# Mutations in a minibinder designed against an HPF/RaiA family protein

The target was an HPF/RaiA family ribosome-associated protein from Bacteroidota, or possibly one domain of it. Its binding site spanned several β-strands and the adjoining loops, presenting aromatic side chains among charged and polar ones. All structures and binding effects described here were computed rather than measured.

Target sequence: MKYTENYEGIKLDVQAVDINVDAAVQERIRKLLSRLGRYYRGITHADVYLEDKDTKSTKQKQVSIRLGVAGQDPFAAEYGDEFMALLAAVEEKLRRQLEKR

Starting binder sequence: SRRERRLARLLVRVARDKDDPAKQRRAIRRAVREAERIGGPAAARVRELLRLERRGRSGEEIAFEAQRLIVRIAEEHGIDIKEAREEEERRRRQ

Structure prediction before any mutation:
């Protein structure tokens, strides 16, 4: 699954490999952008990667997000069992990186 | 095609070696060589991974870029990403 939208002036690019991203996860990504965008005004785009590895040896989800800003782009990745929890953890990591600016 | 499928497998390796810089660097260099044999935009896209590595970007960020390239190549050439990942998992264990 792959989609692009303009959300509150931020170009959102989502890639989700071998999964359909449900509406709850999509809305949680939008909330993440809305919160970070109100916190830091210089975000122009966000590149989101979602993966759900389900192999015989590995069962693990991944969320990785890069935010487009002036200077070096904030980036965070998290691995675990649930996309909603991973999105919250990635949001916090990105927020801390934006605070240092 | 066969070359693009090989390139996708090498990019899967780049992403999976995110915590081992020496292995990731070797996988990047192999991917660059394969992309140069393919030519066109593939070479430029994959060489960006080498630039990120040379600039000291983290293995996770390099893996993220490799993952984005895998998706693009798979769409452009009808490659099954799940199959490519499973093949690399089997090769890694041998």

The 94-residue helical binder faced the site mainly through helices 4 and 5. Each design was made from and compared with the reference, the best design up to that point, initially the starting binder. All mutations were in the binder.

## 1. Glu60→Asn, Glu61→Pro and Glu89→Ile

Glu60 grazed target Phe75, Ala77 and Tyr79, Glu61 rested against target Phe75, and Glu89 had no lasting partner. The design suffered a large predicted loss and could not be placed reliably on the target. Proline may have distorted helix 4, although its effect was not isolated.

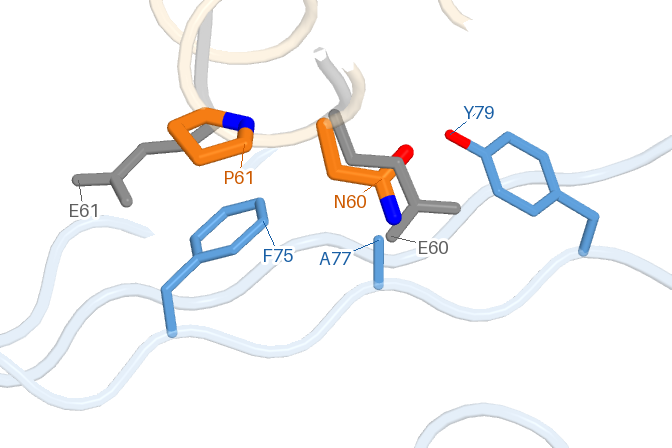
Glu60→Asn and Glu61→Pro overlaid on the reference pose near target Phe75, Ala77 and Tyr79, with old side chains gray, new ones orange and target residues blue. These views use one predicted model apiece and draw its polar contacts as dashes; the text follows the consensus of the predictions, so the two can differ.

## 2. Lys18→Glu, Glu60→Gln and Gln67→Glu

Lys18 lay against target Tyr79 and Glu60 brushed it, while Gln67 contacted target Tyr49 and hydrogen-bonded to target Gln62. A predicted loss followed. Glu18 and Gln60 both engaged Tyr79, but Glu67 kept only the Tyr49 contact, and binder Arg85 lost its bonds to target Tyr49 and Glu51. A new carboxylate near Glu51 may have unsettled this polar network.

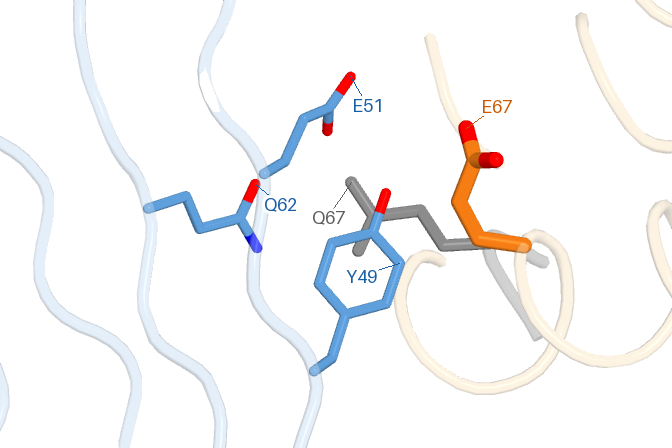
Gln67→Glu beside target Tyr49, Glu51 and Gln62.

## 3. Arg45→Val, Gln67→Pro and Arg85→Glu

Arg45 made no regular contact, Gln67 touched target Tyr49 and Gln62, and Arg85 hydrogen-bonded to Tyr49 and paired with target Glu51. The predicted loss was large, leaving the binding mode uncertain. Either a proline within helix 4 or an acid facing Glu51 could have been responsible.

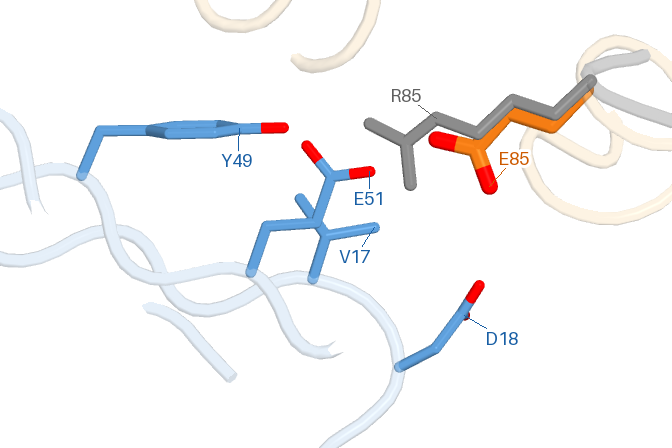
Arg85→Glu overlaid on the reference pose near target Val17, Asp18, Tyr49 and Glu51.

## 4. Arg68→His

Arg68 formed salt bridges with target Asp13 and Asp47, despite lying near the like-charged target Arg66. This single mutation produced a large predicted loss, with no dependable model of the complex. Histidine, shorter and mostly neutral, probably could not bridge the two aspartates.

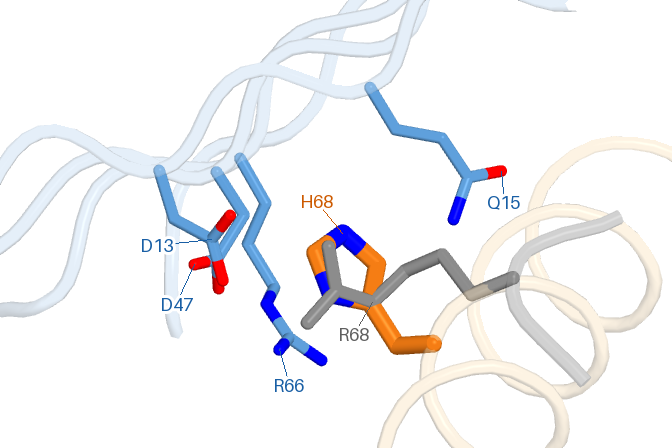
Arg68→His among target Asp13, Gln15, Asp47 and Arg66.

## 5. Glu61→Met, Arg68→Ala and Lys82→Val

Glu61 contacted target Phe75, Arg68 bridged target Asp13 and Asp47, and Lys82 skimmed target Asp18. Together the mutations gave a large predicted loss and no trustworthy placement. Given design 4, removing Arg68 was a plausible sufficient cause.

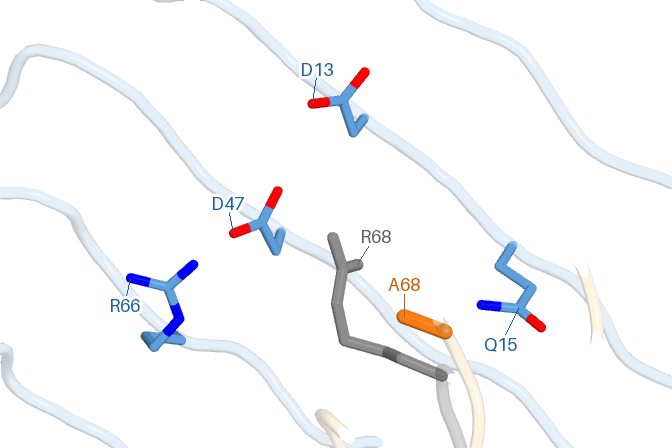
Arg68→Ala with target Asp13, Gln15, Asp47 and Arg66.

## 6. Gln67→Arg

Gln67 sat against target Tyr49 and hydrogen-bonded to target Gln62. Predicted binding was essentially unchanged, and the reference was retained. Arg67 kept the Tyr49 contact but not the hydrogen bond. Binder Arg57 gained a bond to the backbone of target Asp73, while binder Lys18 left target Tyr79; these changes may have balanced out.

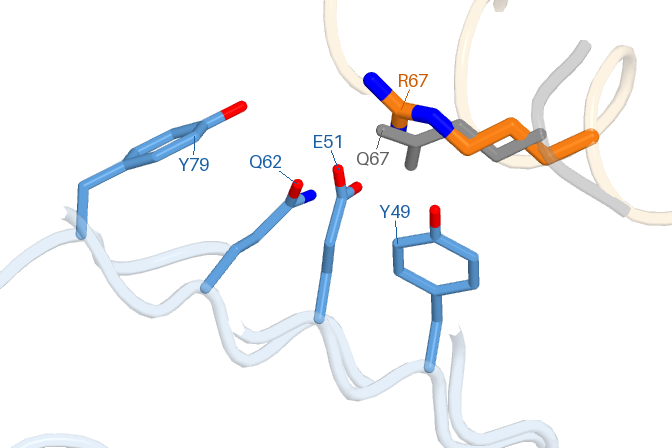
Gln67→Arg near target Tyr49, Glu51, Gln62 and Tyr79.

## 7. Gly59→Ala

Gly59, in helix 4, had no persistent contact with the target. The mutation brought a predicted gain and was carried into the new reference. Ala59 also stayed clear of the target, but binder Arg57 bonded to the backbone of target Asp73, and binder Glu61 paired with target Arg66. Alanine favors helices more than glycine does and may have steadied these neighbors.

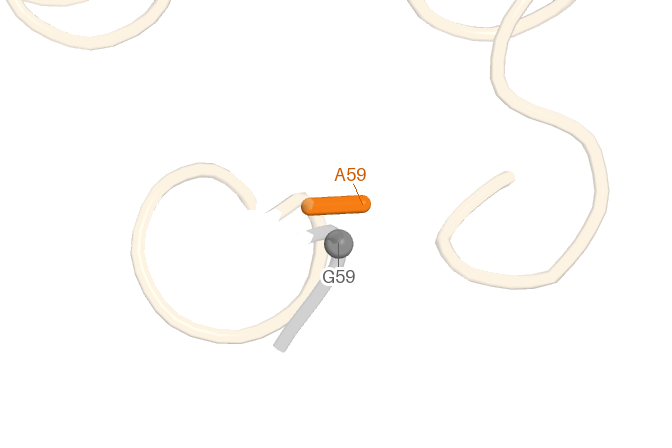
Gly59→Ala, with no target residue close enough to be drawn.

## 8. Glu61→Tyr, Glu75→Arg and Arg85→Gln

Glu61 contacted target Arg66 and Phe75, Glu75 now only grazed target Lys2, and Arg85 bonded to target Tyr49 and Glu51. The result was a large predicted gain, and all three mutations entered the reference.

Tyr61 lay against Arg66 and Phe75 and hydrogen-bonded to the former. Gln85 hydrogen-bonded to Glu51 and leaned on target Lys53. Helix 5 also engaged a target loop, with binder Lys82 bonding to the backbone of target Asp54 and binder Glu86 and Glu89 reaching target Thr55. Broader aromatic packing and a closer helix 5 may have outweighed a few contacts lost elsewhere and the like charges of Arg75 and Lys2, but no mutation could be credited individually.

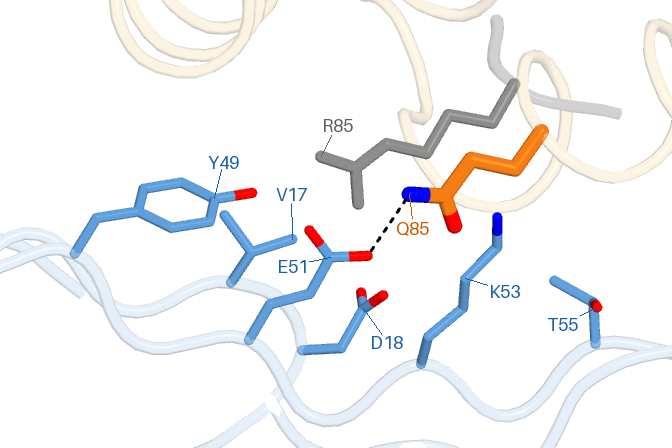
Arg85→Gln among target Val17, Asp18, Tyr49, Glu51, Lys53 and Thr55.

## 9. Pro21→Asp, Glu48→Arg and Tyr61→Glu

Pro21 and Glu48 made no consistent target contact, whereas Tyr61 engaged target Arg66 and Phe75. A large predicted loss resulted. Glu61 paired with Arg66 and still touched Phe75, but helix 5 lost contacts with target Lys53, Asp54 and Ser57. This suggested that the ring served better than a salt bridge, although the other two mutations, still without contacts, could have affected the fold.

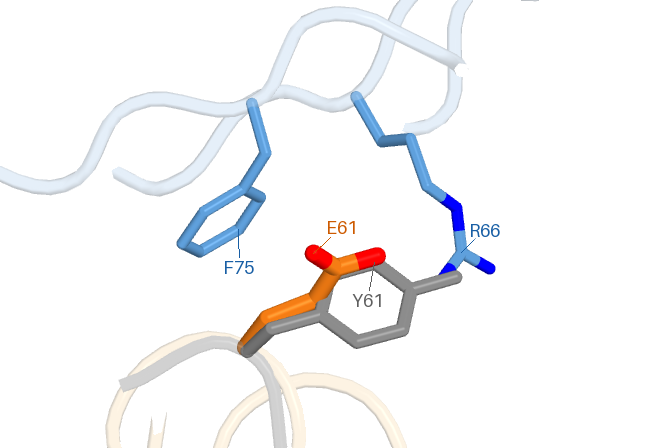
Tyr61→Glu beside target Arg66 and Phe75.

## 10. Glu65→Arg, Gln67→Tyr and Ile81→Val

Glu65 paired with target Arg66, Gln67 contacted target Tyr49 and bonded to target Glu51 and Gln62, and Ile81 touched target Val17. The combination caused a large predicted loss, and no reliable complex emerged. Repulsion from Arg66 or crowding at position 67 may have contributed.

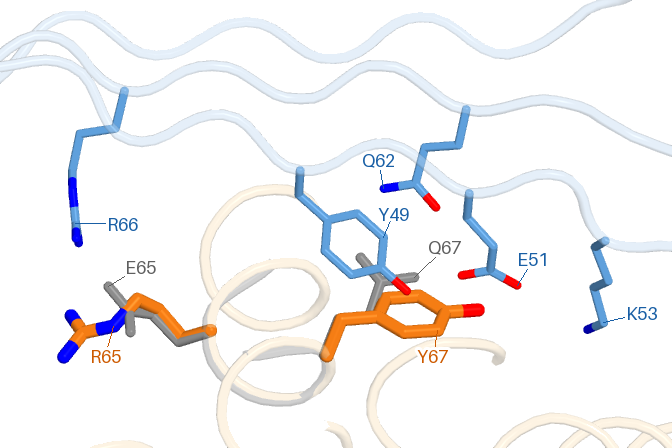
Gln67→Tyr and Glu65→Arg overlaid on the reference pose near target Tyr49, Glu51, Gln62 and Arg66.

## 11. Phe64→Leu, Arg68→Ser and Glu86→Phe

Phe64 nestled among target Tyr49, Ser64, Arg66 and Phe75, Arg68 bridged target Asp13 and Asp47, and Glu86 touched target Thr55. This design showed a large predicted loss and an unresolved binding mode. Serine could not supply Arg68's salt bridges, which probably obscured the other mutations' effects.

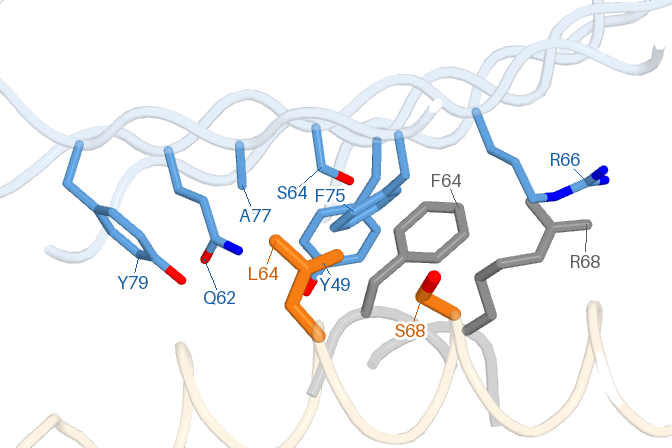
Phe64→Leu and Arg68→Ser near target Tyr49, Ser64, Arg66 and Phe75.

## 12. Tyr61→Asn, Gln85→His and Glu86→Gln

Tyr61 engaged target Arg66 and Phe75, Gln85 met target Glu51 and Lys53, and Glu86 rested on target Thr55. The predicted loss was large, with the binder's position left in doubt. Both interface helices had changed, so the cause could not be assigned to either.

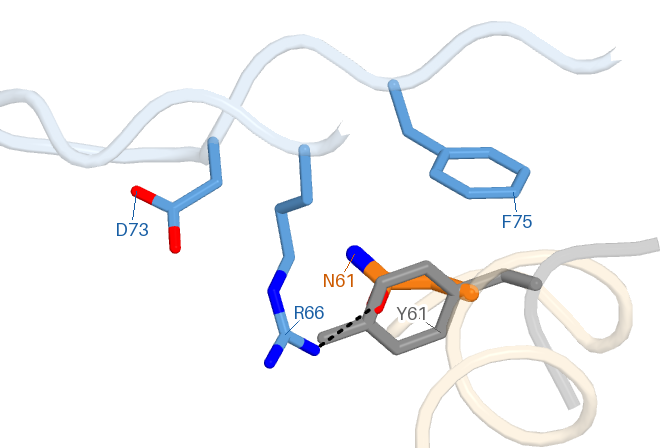
Tyr61→Asn near target Arg66, Asp73 and Phe75.

## 13. Phe64→Val

The Phe64 ring contacted target Tyr49, Ser64, Arg66 and Phe75. Replacing it led to a predicted loss. Val64 reached only Ser64 and Phe75, binder Arg68 lost its salt bridge to target Asp13, and binder Ile81 left target Val17. The smaller side chain probably underfilled the patch, and new contacts from binder Arg57 and Glu60 did not compensate.

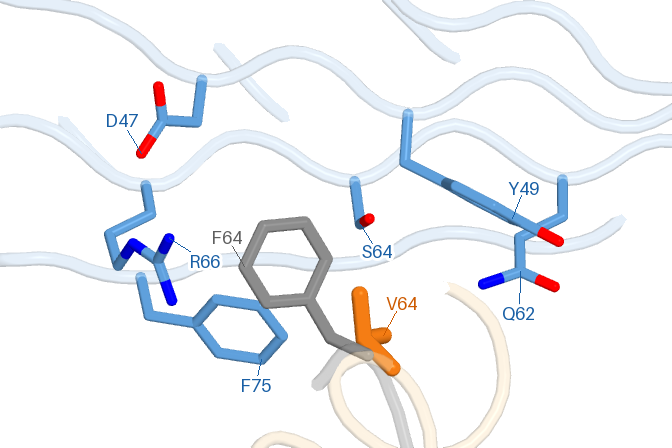
Phe64→Val among target Asp47, Tyr49, Ser64, Arg66 and Phe75.

## 14. Tyr61→Trp, Arg68→Tyr and Glu89→Ser

Tyr61 contacted target Arg66 and Phe75, Arg68 paired with target Asp13 and Asp47, and Glu89 hydrogen-bonded to target Thr55, Ser57 and Thr58. A large predicted loss ensued, without a credible docked structure. As with earlier Arg68 replacements, the missing positive charge was a likely cause, so little was learned about tryptophan at position 61.

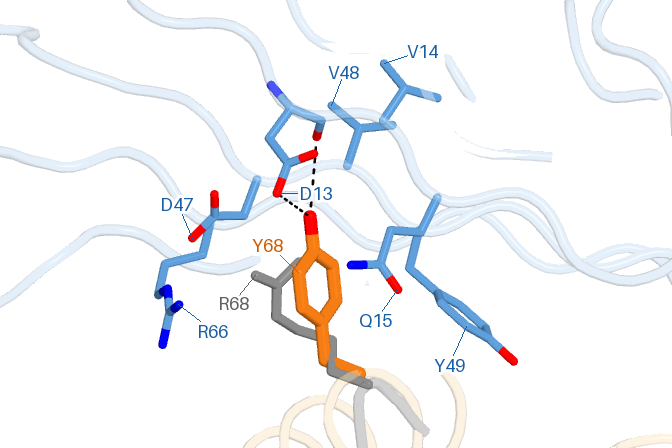
Arg68→Tyr near target Asp13, Gln15, Asp47, Tyr49 and Arg66.

## 15. Tyr61→Leu, Phe64→Leu and Gln85→Glu

Tyr61 and Phe64 shared target Arg66 and Phe75, while Gln85 touched target Glu51 and Lys53. The design incurred a large predicted loss and was modelled in a different orientation. Leu61 had no regular partner, Leu64 touched target Asp47, and Glu85 met target Ala76, Ala77 and Lys93. Removing both rings and bringing an acid toward Glu51 may have disfavored the original arrangement.

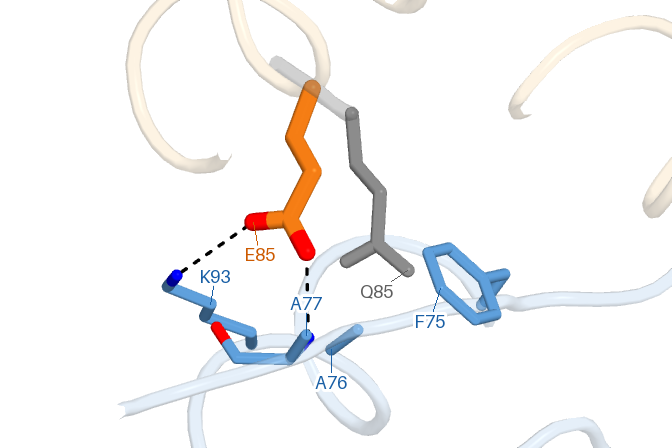
Gln85→Glu near target Phe75, Ala76, Ala77 and Lys93, with the reference binder overlaid on the new pose.

## 16. Glu65→Arg

Glu65 formed a salt bridge with target Arg66. Reversing its charge was enough for a large predicted loss, and the complex could not be modelled with confidence. Attraction had probably become repulsion, which could also have accounted for design 10.

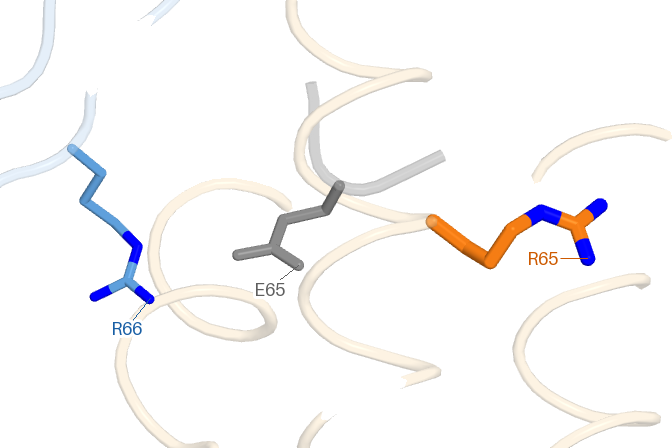
Glu65→Arg beside target Arg66.

## 17. Gln85→Tyr

Gln85 hydrogen-bonded to target Glu51 and lay against target Lys53. The mutation gave a large predicted loss. Tyr85 instead contacted target Val17 and bonded to target Tyr49, while binder Ile81, Lys82 and Glu86 lost their respective contacts with target Val17, Asp54 and Thr55. The rigid ring may have displaced helix 5.

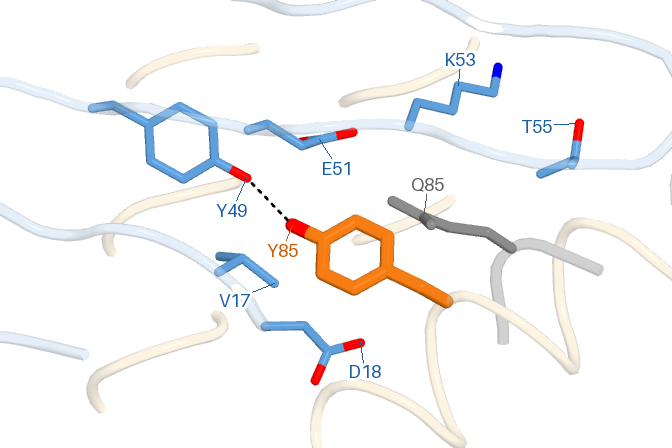
Gln85→Tyr among target Val17, Tyr49, Glu51, Lys53 and Thr55.

## 18. Gln67→Arg

In this reference, Gln67 contacted target Tyr49 and hydrogen-bonded to both target Glu51 and Gln62. The mutation, neutral in design 6, now produced a large predicted loss. Arg67 kept only the Tyr49 contact, and helix 5 lost contacts with target Lys53, Asp54 and Thr55. The longer side chain may have disturbed a loop interaction that the earlier reference lacked.

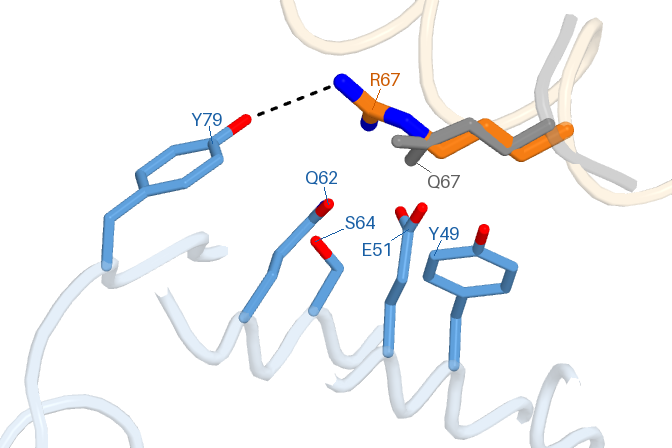
Gln67→Arg near target Tyr49, Glu51, Gln62, Ser64 and Tyr79.

## Final design and requirements of the site

Design 8 was the best overall, combining Gly59→Ala, Glu61→Tyr, Glu75→Arg and Arg85→Gln. It showed a large predicted gain over the starting binder, with a confidently modelled interface.

Final binder sequence: SRRERRLARLLVRVARDKDDPAKQRRAIRRAVREAERIGGPAAARVRELLRLERRGRSAEYIAFEAQRLIVRIAREHGIDIKEAQEEEERRRRQ

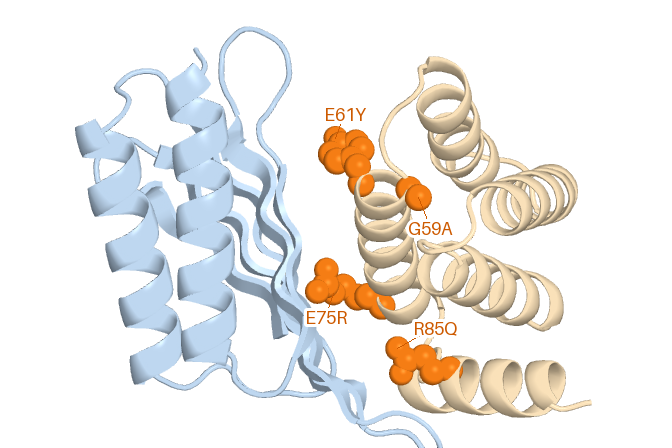
The final complex, with the target pale blue, the binder pale orange and side chains differing from the start as orange spheres.

The predictions favored complementary charges on helix 4: arginine at binder position 68 for target Asp13 and Asp47, and glutamate at 65 for target Arg66. They also favored phenylalanine at 64 against target Tyr49, Arg66 and Phe75, with tyrosine alongside at 61, although the latter was never tested alone. Alanine was preferred to glycine at 59, probably for helix stability.

Near target Glu51, the favored arrangement had glutamine at binder positions 67 and 85, with binder Lys82, Glu86 and Glu89 contacting the target loop from Asp54 to Thr58. The predictions argued against replacing Arg68, placing a positive charge at 65, shrinking Phe64, putting tyrosine at 85, or using arginine at 67 once that loop was engaged. On evidence from combined mutations only, they also disfavored prolines within helix 4 and acids facing Glu51.